# Minibinder design against an HxlR family regulator

The target is an HxlR family transcriptional regulator from Paenibacillus.

Target sequence: MSLPKKTFLCEKELTISVISGKWKPMILWYLGQQETRRFCELKKMLLPVTQKILTNQLRELEEDLLIHREVYPVYPAKVEYSLTEHGKSIIPILEMMKKWGDNYKQSVVGYEVEIKDPNWEQIAEQS

Starting binder: QSLREQVKKYARNLRKEGKLSDKLFALVMALADGDRDSMVTAIEILMDAEDNGFGDDFDDDDQ

Predicted complex (target, then binder):
Amino acid sequence: MSLPKKTFLCEKELTISVISGKWKPMILWYLGQQETRRFCELKKMLLPVTQKILTNQLRELEEDLLIHREVYPVYPAKVEYSLTEHGKSIIPILEMMKKWGDNYKQSVVGYEVEIKDPNWEQIAEQS
Amino acid sequence: QSLREQVKKYARNLRKEGKLSDKLFALVMALADGDRDSMVTAIEILMDAEDNGFGDDFDDDDQ
């Protein structure tokens, strides 16, 4: 049997399948701000994310080759996460998404838009 | 020492320091005997417990 096949209408659909959702863009963004991060740092930055949800999101991102999990053979044992080259290549896409959202927000008529954490980039330096 | 033994030592030390509930300790010890993904989960629980005390131990937080 050959490898399982996944079929997409176009490459944009593939991109969406890999990075979409409430948590994955945020995880990738925060990992792009610093060389490595620990699980507890990501959990704090993404509250109210639960440990189970974050664990699952990180494993999916690793399976899709966007992040790297490093397990250090030292005491006390520790695990750190970082972006792969594929993960790093997504950061400019996320920047464009943010830029589009900033502009789109000004045109919204049917509801009000609240951005709750305008200083995301600064939170990572408090660890 | 193997990674498995280091994880178990970490769990015992955090329990001794009062940072890891008996329930989470039992879970971590079981995960440490599992595959690599289970050991990573154990390490992540221990790192969280070290930083936050009992972590997500629902029995202690809901009282």

All structures and binding effects here are computed by a model, not measured.

## The binder's helices and the target's Tyr75 loop

Trial 1 tries Met47→Glu + Asp51→Glu + Gly55→Ser in the binder. On helix 3, Met47 rests against target Arg38 and Lys78 and Asp51 salt-bridges Arg38; loop residue Gly55 has no regular partner. Predicted binding holds steady, and the start remains the incumbent. Glu47 hydrogen-bonds to the target's Val79 backbone and Glu51 meets its Cys40, perhaps offsetting the lost bridge.

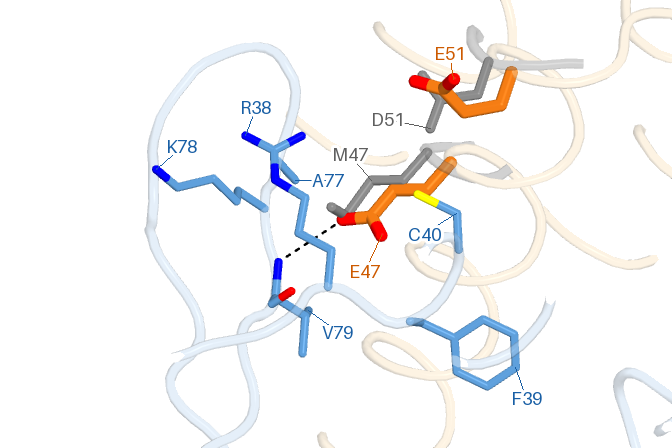
Met47→Glu + Asp51→Glu near target Arg38, Cys40 and Val79, with old side chains gray, new ones orange and target residues blue. Only one of the repeated predictions is pictured each time, with dashes for its possible hydrogen bonds; the text counts only contacts that most of the models share.

Trial 2 is Gln6→Asn + Ala26→Asp + Asp48→Trp. Gln6, on helix 1, touches target Val74 and hydrogen-bonds to its backbone; Ala26 is away from the interface, and Asp48 grazes target Cys40. The predicted effect is favorable, making this the incumbent. Asn6 bonds to the backbones of both target Val74 and Ala77, while Trp48 still only grazes. The shorter amide may fit this loop better, though it is not tested alone.

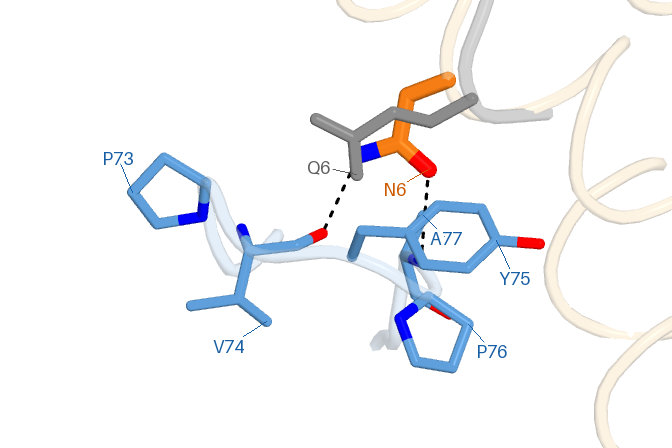
Gln6→Asn beside target Val74, Tyr75 and Ala77.

Trial 3 makes Lys9→Tyr + Val40→Leu + Glu44→Met. Lys9 lies against target Tyr75, Val40 against Arg69 and Val79, and Glu44 against Phe39 and Tyr81, hydrogen-bonding to the latter. Under these mutations, modelled binding is far worse, with no reliable placement. Methionine cannot replace that hydrogen bond, one possible cause.

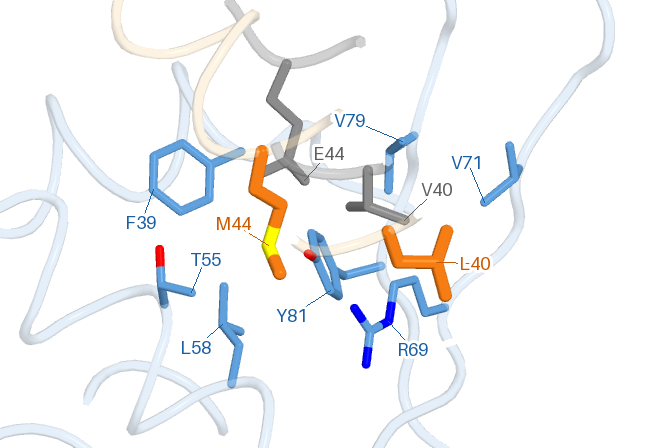
Val40→Leu + Glu44→Met near target Phe39, Arg69, Val79 and Tyr81.

Trial 4 makes only Tyr10→Trp, where the tyrosine sits against target Tyr75 and Pro76. Judged against the incumbent, it confers greatly diminished predicted binding. Trp10 also reaches target Ala77, which binder Asn6 stops packing against. The larger ring may crowd its neighbor, but the contacts hardly explain so large a drop.

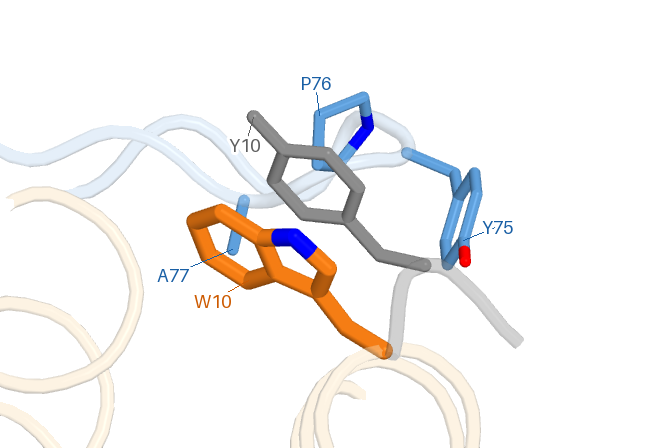
Tyr10→Trp beside target Tyr75, Pro76 and Ala77.

## The target's strands at Val71 and Val79

Trial 5 modifies helix 3 through Arg36→Ser + Val40→Ile + Glu50→Ile. Arg36 brushes target Val71, Val40 meets Arg69 and Val79, and Glu50 has no lasting contact. Expected affinity falls sharply, and the pose becomes uncertain. Both enlargements of Val40 accompany large losses, hinting at limited room, although neither is isolated.

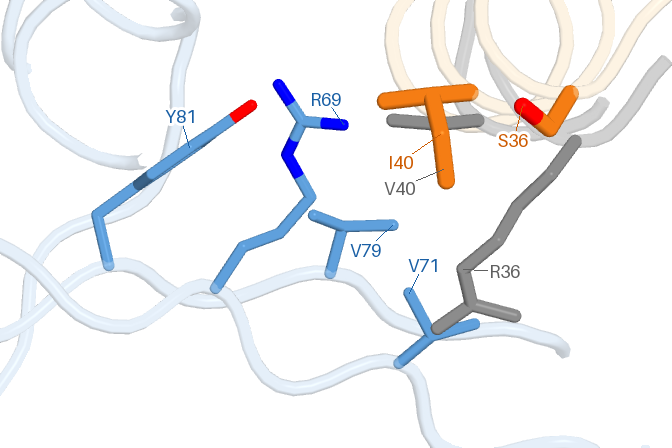
Arg36→Ser + Val40→Ile near target Arg69, Val71 and Val79.

Trial 6 evaluates Leu3→Tyr + Asn6→Tyr + Met47→Ile + Glu50→Phe. Leu3 covers target Val71, Asn6 holds the loop backbone, and Met47 touches Arg38, Lys78 and Val79; Glu50 is free. The computed verdict is a large loss, without a dependable pose. Tyrosine probably cannot reproduce Asn6's close backbone bonds, though any of the four could contribute.

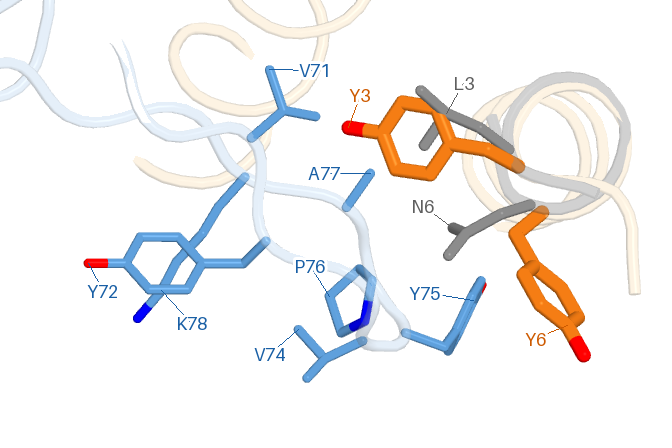
Leu3→Tyr + Asn6→Tyr, laid onto the earlier design's pose, near target Val71, Val74 and Ala77.

Trial 7 tries Ile43→Val + Asp51→Pro + Phe58→His. Ile43 lies along target Ala77, Lys78 and Val79, Asp51 pairs with Arg38, and loop residue Phe58 touches Gln51. Binding drops steeply, per the model, which cannot place the binder confidently. Proline removes a salt bridge and may distort helix 3.

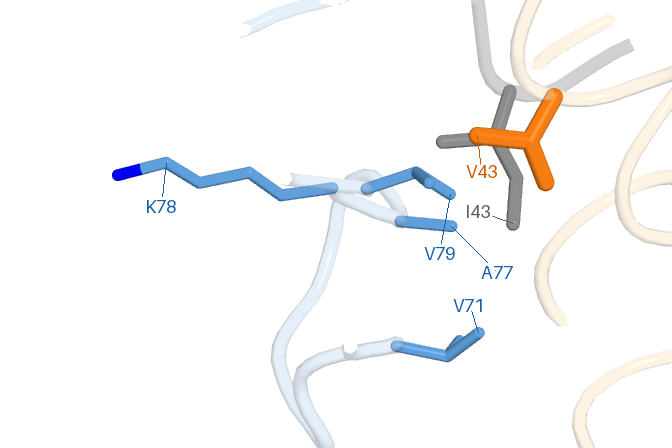
Ile43→Val near target Ala77, Lys78 and Val79.

## Around target Arg38 and Ala77

Trial 8 combines Tyr10→Trp + Met47→Glu + Asp51→Glu + Phe54→Pro. Tyr10 meets target Tyr75 and Pro76, Met47 and Asp51 share Arg38, and loop residue Phe54 has no steady partner. The prediction is favorable, and all four carry forward. Glu47 takes over the Arg38 salt bridge, Glu51 forms another with target Lys44, and Trp10 reaches Ala77. Binder Asp37 and Thr41 also gain hydrogen bonds to target Arg59. Charge pairing plausibly helps, but the glutamates were neutral in trial 1 and Trp10 alone was costly, so context appears to matter.

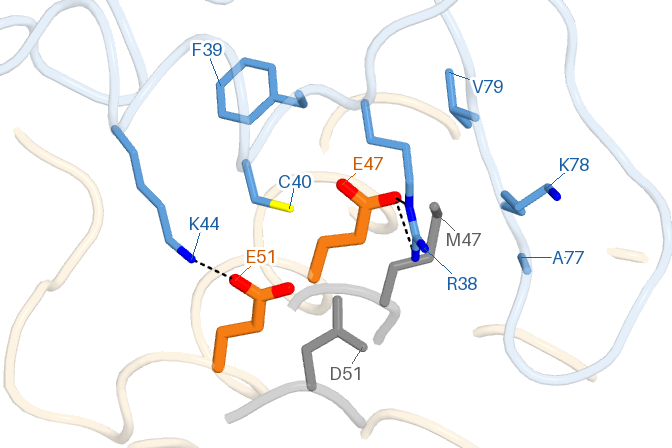
Met47→Glu + Asp51→Glu near target Arg38, Cys40 and Lys44.

Trial 9 makes only Ile43→Ala, where isoleucine now contacts target Ala77 and Val79. Under this mutation, predicted binding is better, giving a new incumbent. Ala43 merely brushes Ala77. Less bulk may let helix 3 settle closer, which would also suggest that trial 7's loss came from outside position 43.

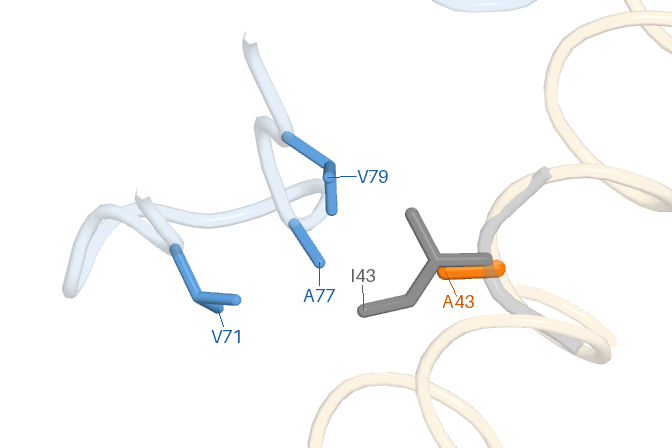
Ile43→Ala near target Val71, Ala77 and Val79.

Trial 10 makes only Glu47→Pro. The glutamate lies against target Arg38 and Cys40, salt-bridging the first and hydrogen-bonding to the second's backbone. Against the incumbent, the mutation confers much weaker modelled binding. Pro47 only skims both, and binder Glu44 loses its backbone hydrogen bond with target Gln51. Lost polar bonds and a strained helix are both likely causes.

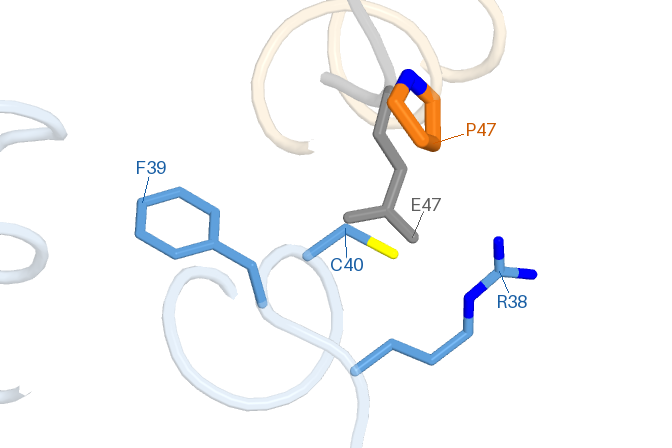
Glu47→Pro beside target Arg38, Phe39 and Cys40.

## Target Tyr75 and the center of helix 3

Trial 11 modifies helix 1 through Val7→Ile + Lys9→Thr + Asn13→Phe. Val7 makes no steady contact, while Lys9 rests on target Tyr75 and Asn13 hydrogen-bonds to it. Expected affinity holds steady, and the incumbent stays. Thr9 keeps its contact and Phe13 gives up the bond, suggesting a tolerant edge.

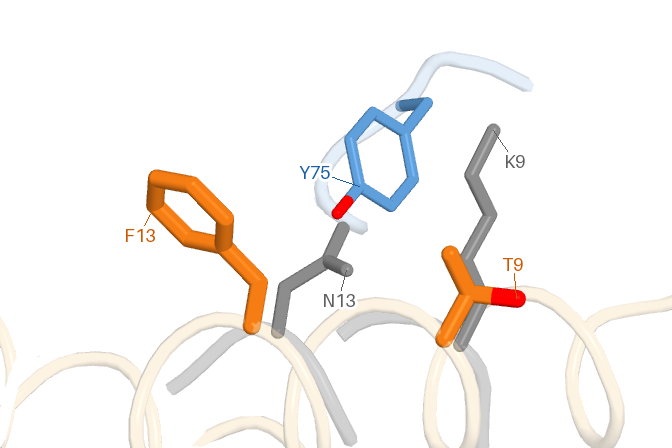
Lys9→Thr + Asn13→Phe beside target Tyr75.

Trial 12 evaluates Glu44→Asp + Glu51→Gln + Asp59→Gln + Asp62→Thr. Glu44 engages target Phe39, Gln51 and Tyr81, and Glu51 pairs with Lys44; in the tail, Asp59 grazes target Lys52 and Asp62 is free. The computed verdict is a loss. Asp44 keeps the Tyr81 hydrogen bond but loses packing there and the bond with target Gln51. The binder's new Gln51 hydrogen-bonds to target Lys44 instead of salt-bridging it. Shorter reach and reduced charge may both cost.

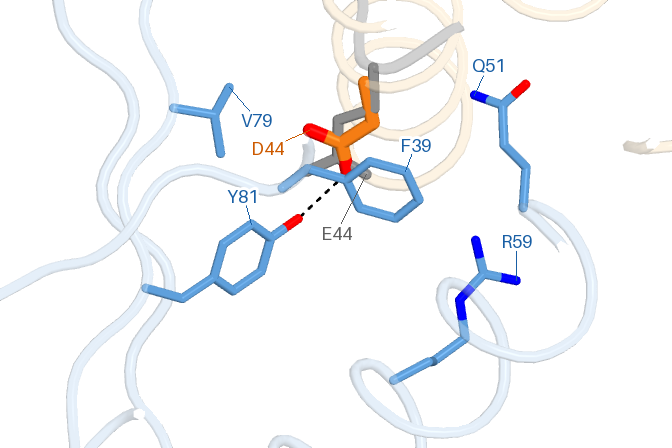
Glu44→Asp near target Phe39, Gln51 and Tyr81.

Trial 13 tries Asn6→Asp + Glu44→Ile + Ile45→Leu. Asn6 bonds to the target loop, Glu44 bonds to Tyr81, and Ile45 leans on target Gln51. Binding drops sharply, per the model, and no trustworthy pose emerges. Aspartate lacks the amide's hydrogen-bond donor and isoleucine has no polar tip, so two anchors may be disrupted together.

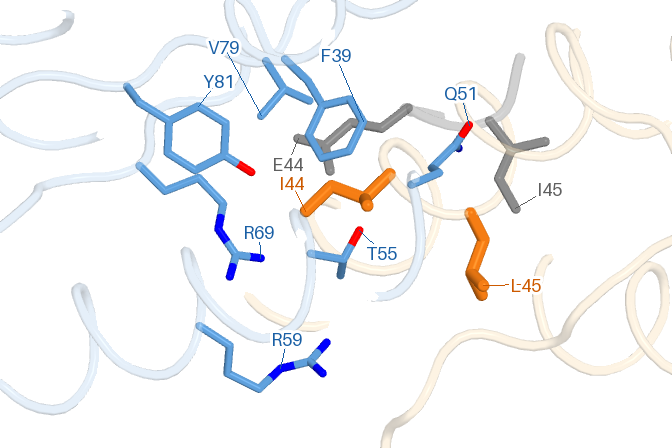
Glu44→Ile + Ile45→Leu near target Phe39, Gln51 and Tyr81.

Trial 14 is Asn13→Phe + Glu47→Gln + Asp60→Phe. Asn13 bonds to target Tyr75, Glu47 holds Arg38 and Cys40, and Asp60 skims Thr50. The predicted effect is strongly unfavorable. All three replacements make only glancing contacts, and binder Glu44 and Ile45 lose their hold on target Gln51. Since Phe13 was tolerated in trial 11, the missing charge at 47 is the leading suspect.

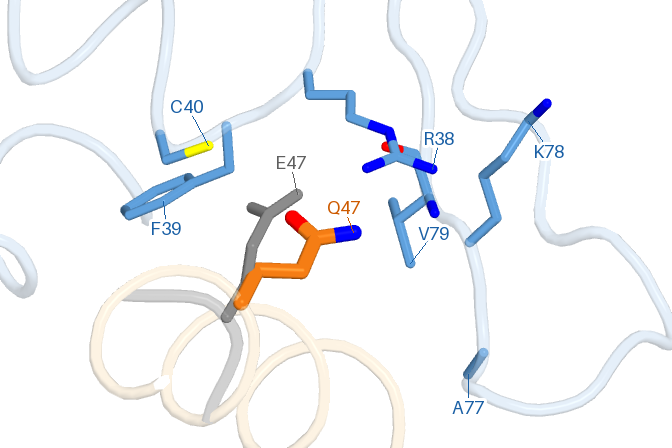
Glu47→Gln near target Arg38, Phe39 and Cys40.

Trial 15 makes Trp10→Tyr + Trp48→Asp + Gly55→Asn. Trp10 spans target Tyr75 to Ala77, Trp48 now lies across Cys40, Lys43 and Lys44, and Gly55 is unengaged. Under these mutations, modelled binding is far worse and placement is unclear. Both reversions shrink surfaces on which the incumbent may have come to depend.

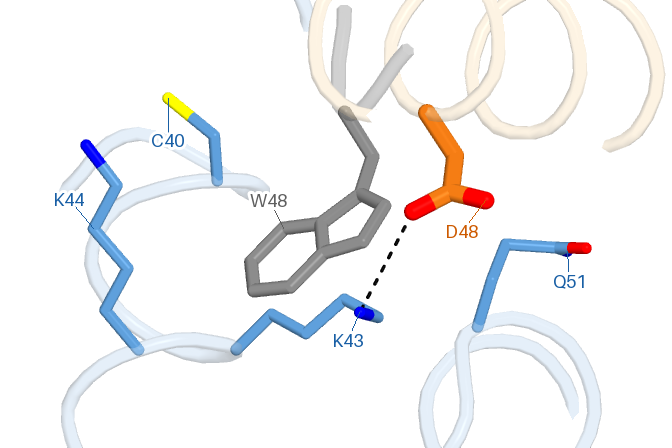
Trp48→Asp near target Cys40, Lys43 and Lys44.

Trial 16 makes Thr41→Val + Ile45→Thr + Glu47→Lys + Asp60→His. The original residues contact target Arg59, Gln51, Arg38 with Cys40, and faintly Thr50, respectively. Judged against the incumbent, the set confers greatly reduced predicted binding, with no credible pose. Lys47 would likely repel Arg38, and Val41 cannot make threonine's hydrogen bond.

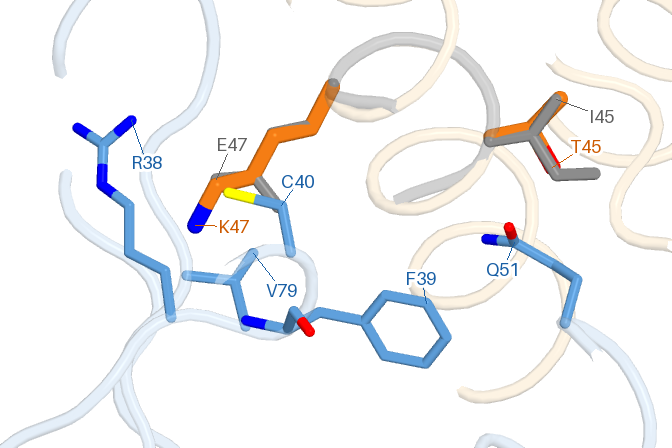
Ile45→Thr + Glu47→Lys, laid onto the earlier design's pose, near target Arg38, Cys40 and Gln51.

## What the target wants

The best design comes from trial 9 and carries the mutations of trials 2, 8 and 9. Its interface is confidently modelled, and its predicted binding is far better than the start's.

Final binder: QSLRENVKKWARNLRKEGKLSDKLFDLVMALADGDRDSMVTAAEILEWAEENGPGDDFDDDDQ

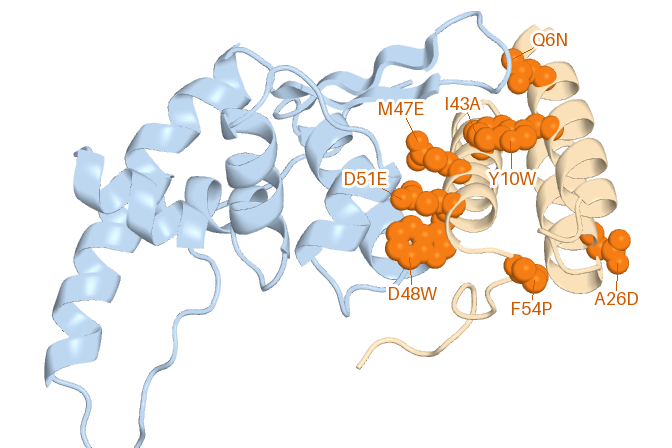
The final complex, with the target pale blue, the binder pale orange and side chains that differ from the start as orange spheres.

The predictions favor an acidic helix 3 facing the target's basic residues: binder Glu47 with Arg38, Glu51 with Lys44 and Asp37 with Arg69. Binder Glu44 supplies the length and polar tip to engage target Phe39 and Tyr81, while Thr41 bonds to Arg59. They favor a small residue at binder position 43, modest bulk at 40 and a broad ring at 48.

On helix 1, they favor asparagine at 6 for the target's loop backbone, and tryptophan at 10 only alongside the other mutations. Binder positions 9 and 13 appear more forgiving.

They disfavor proline within helix 3, removing or reversing the charge at 47, and shortening Glu44 or making it hydrophobic. Most of these preferences are inferred from grouped mutations; only Tyr10→Trp, Ile43→Ala and Glu47→Pro are tested alone.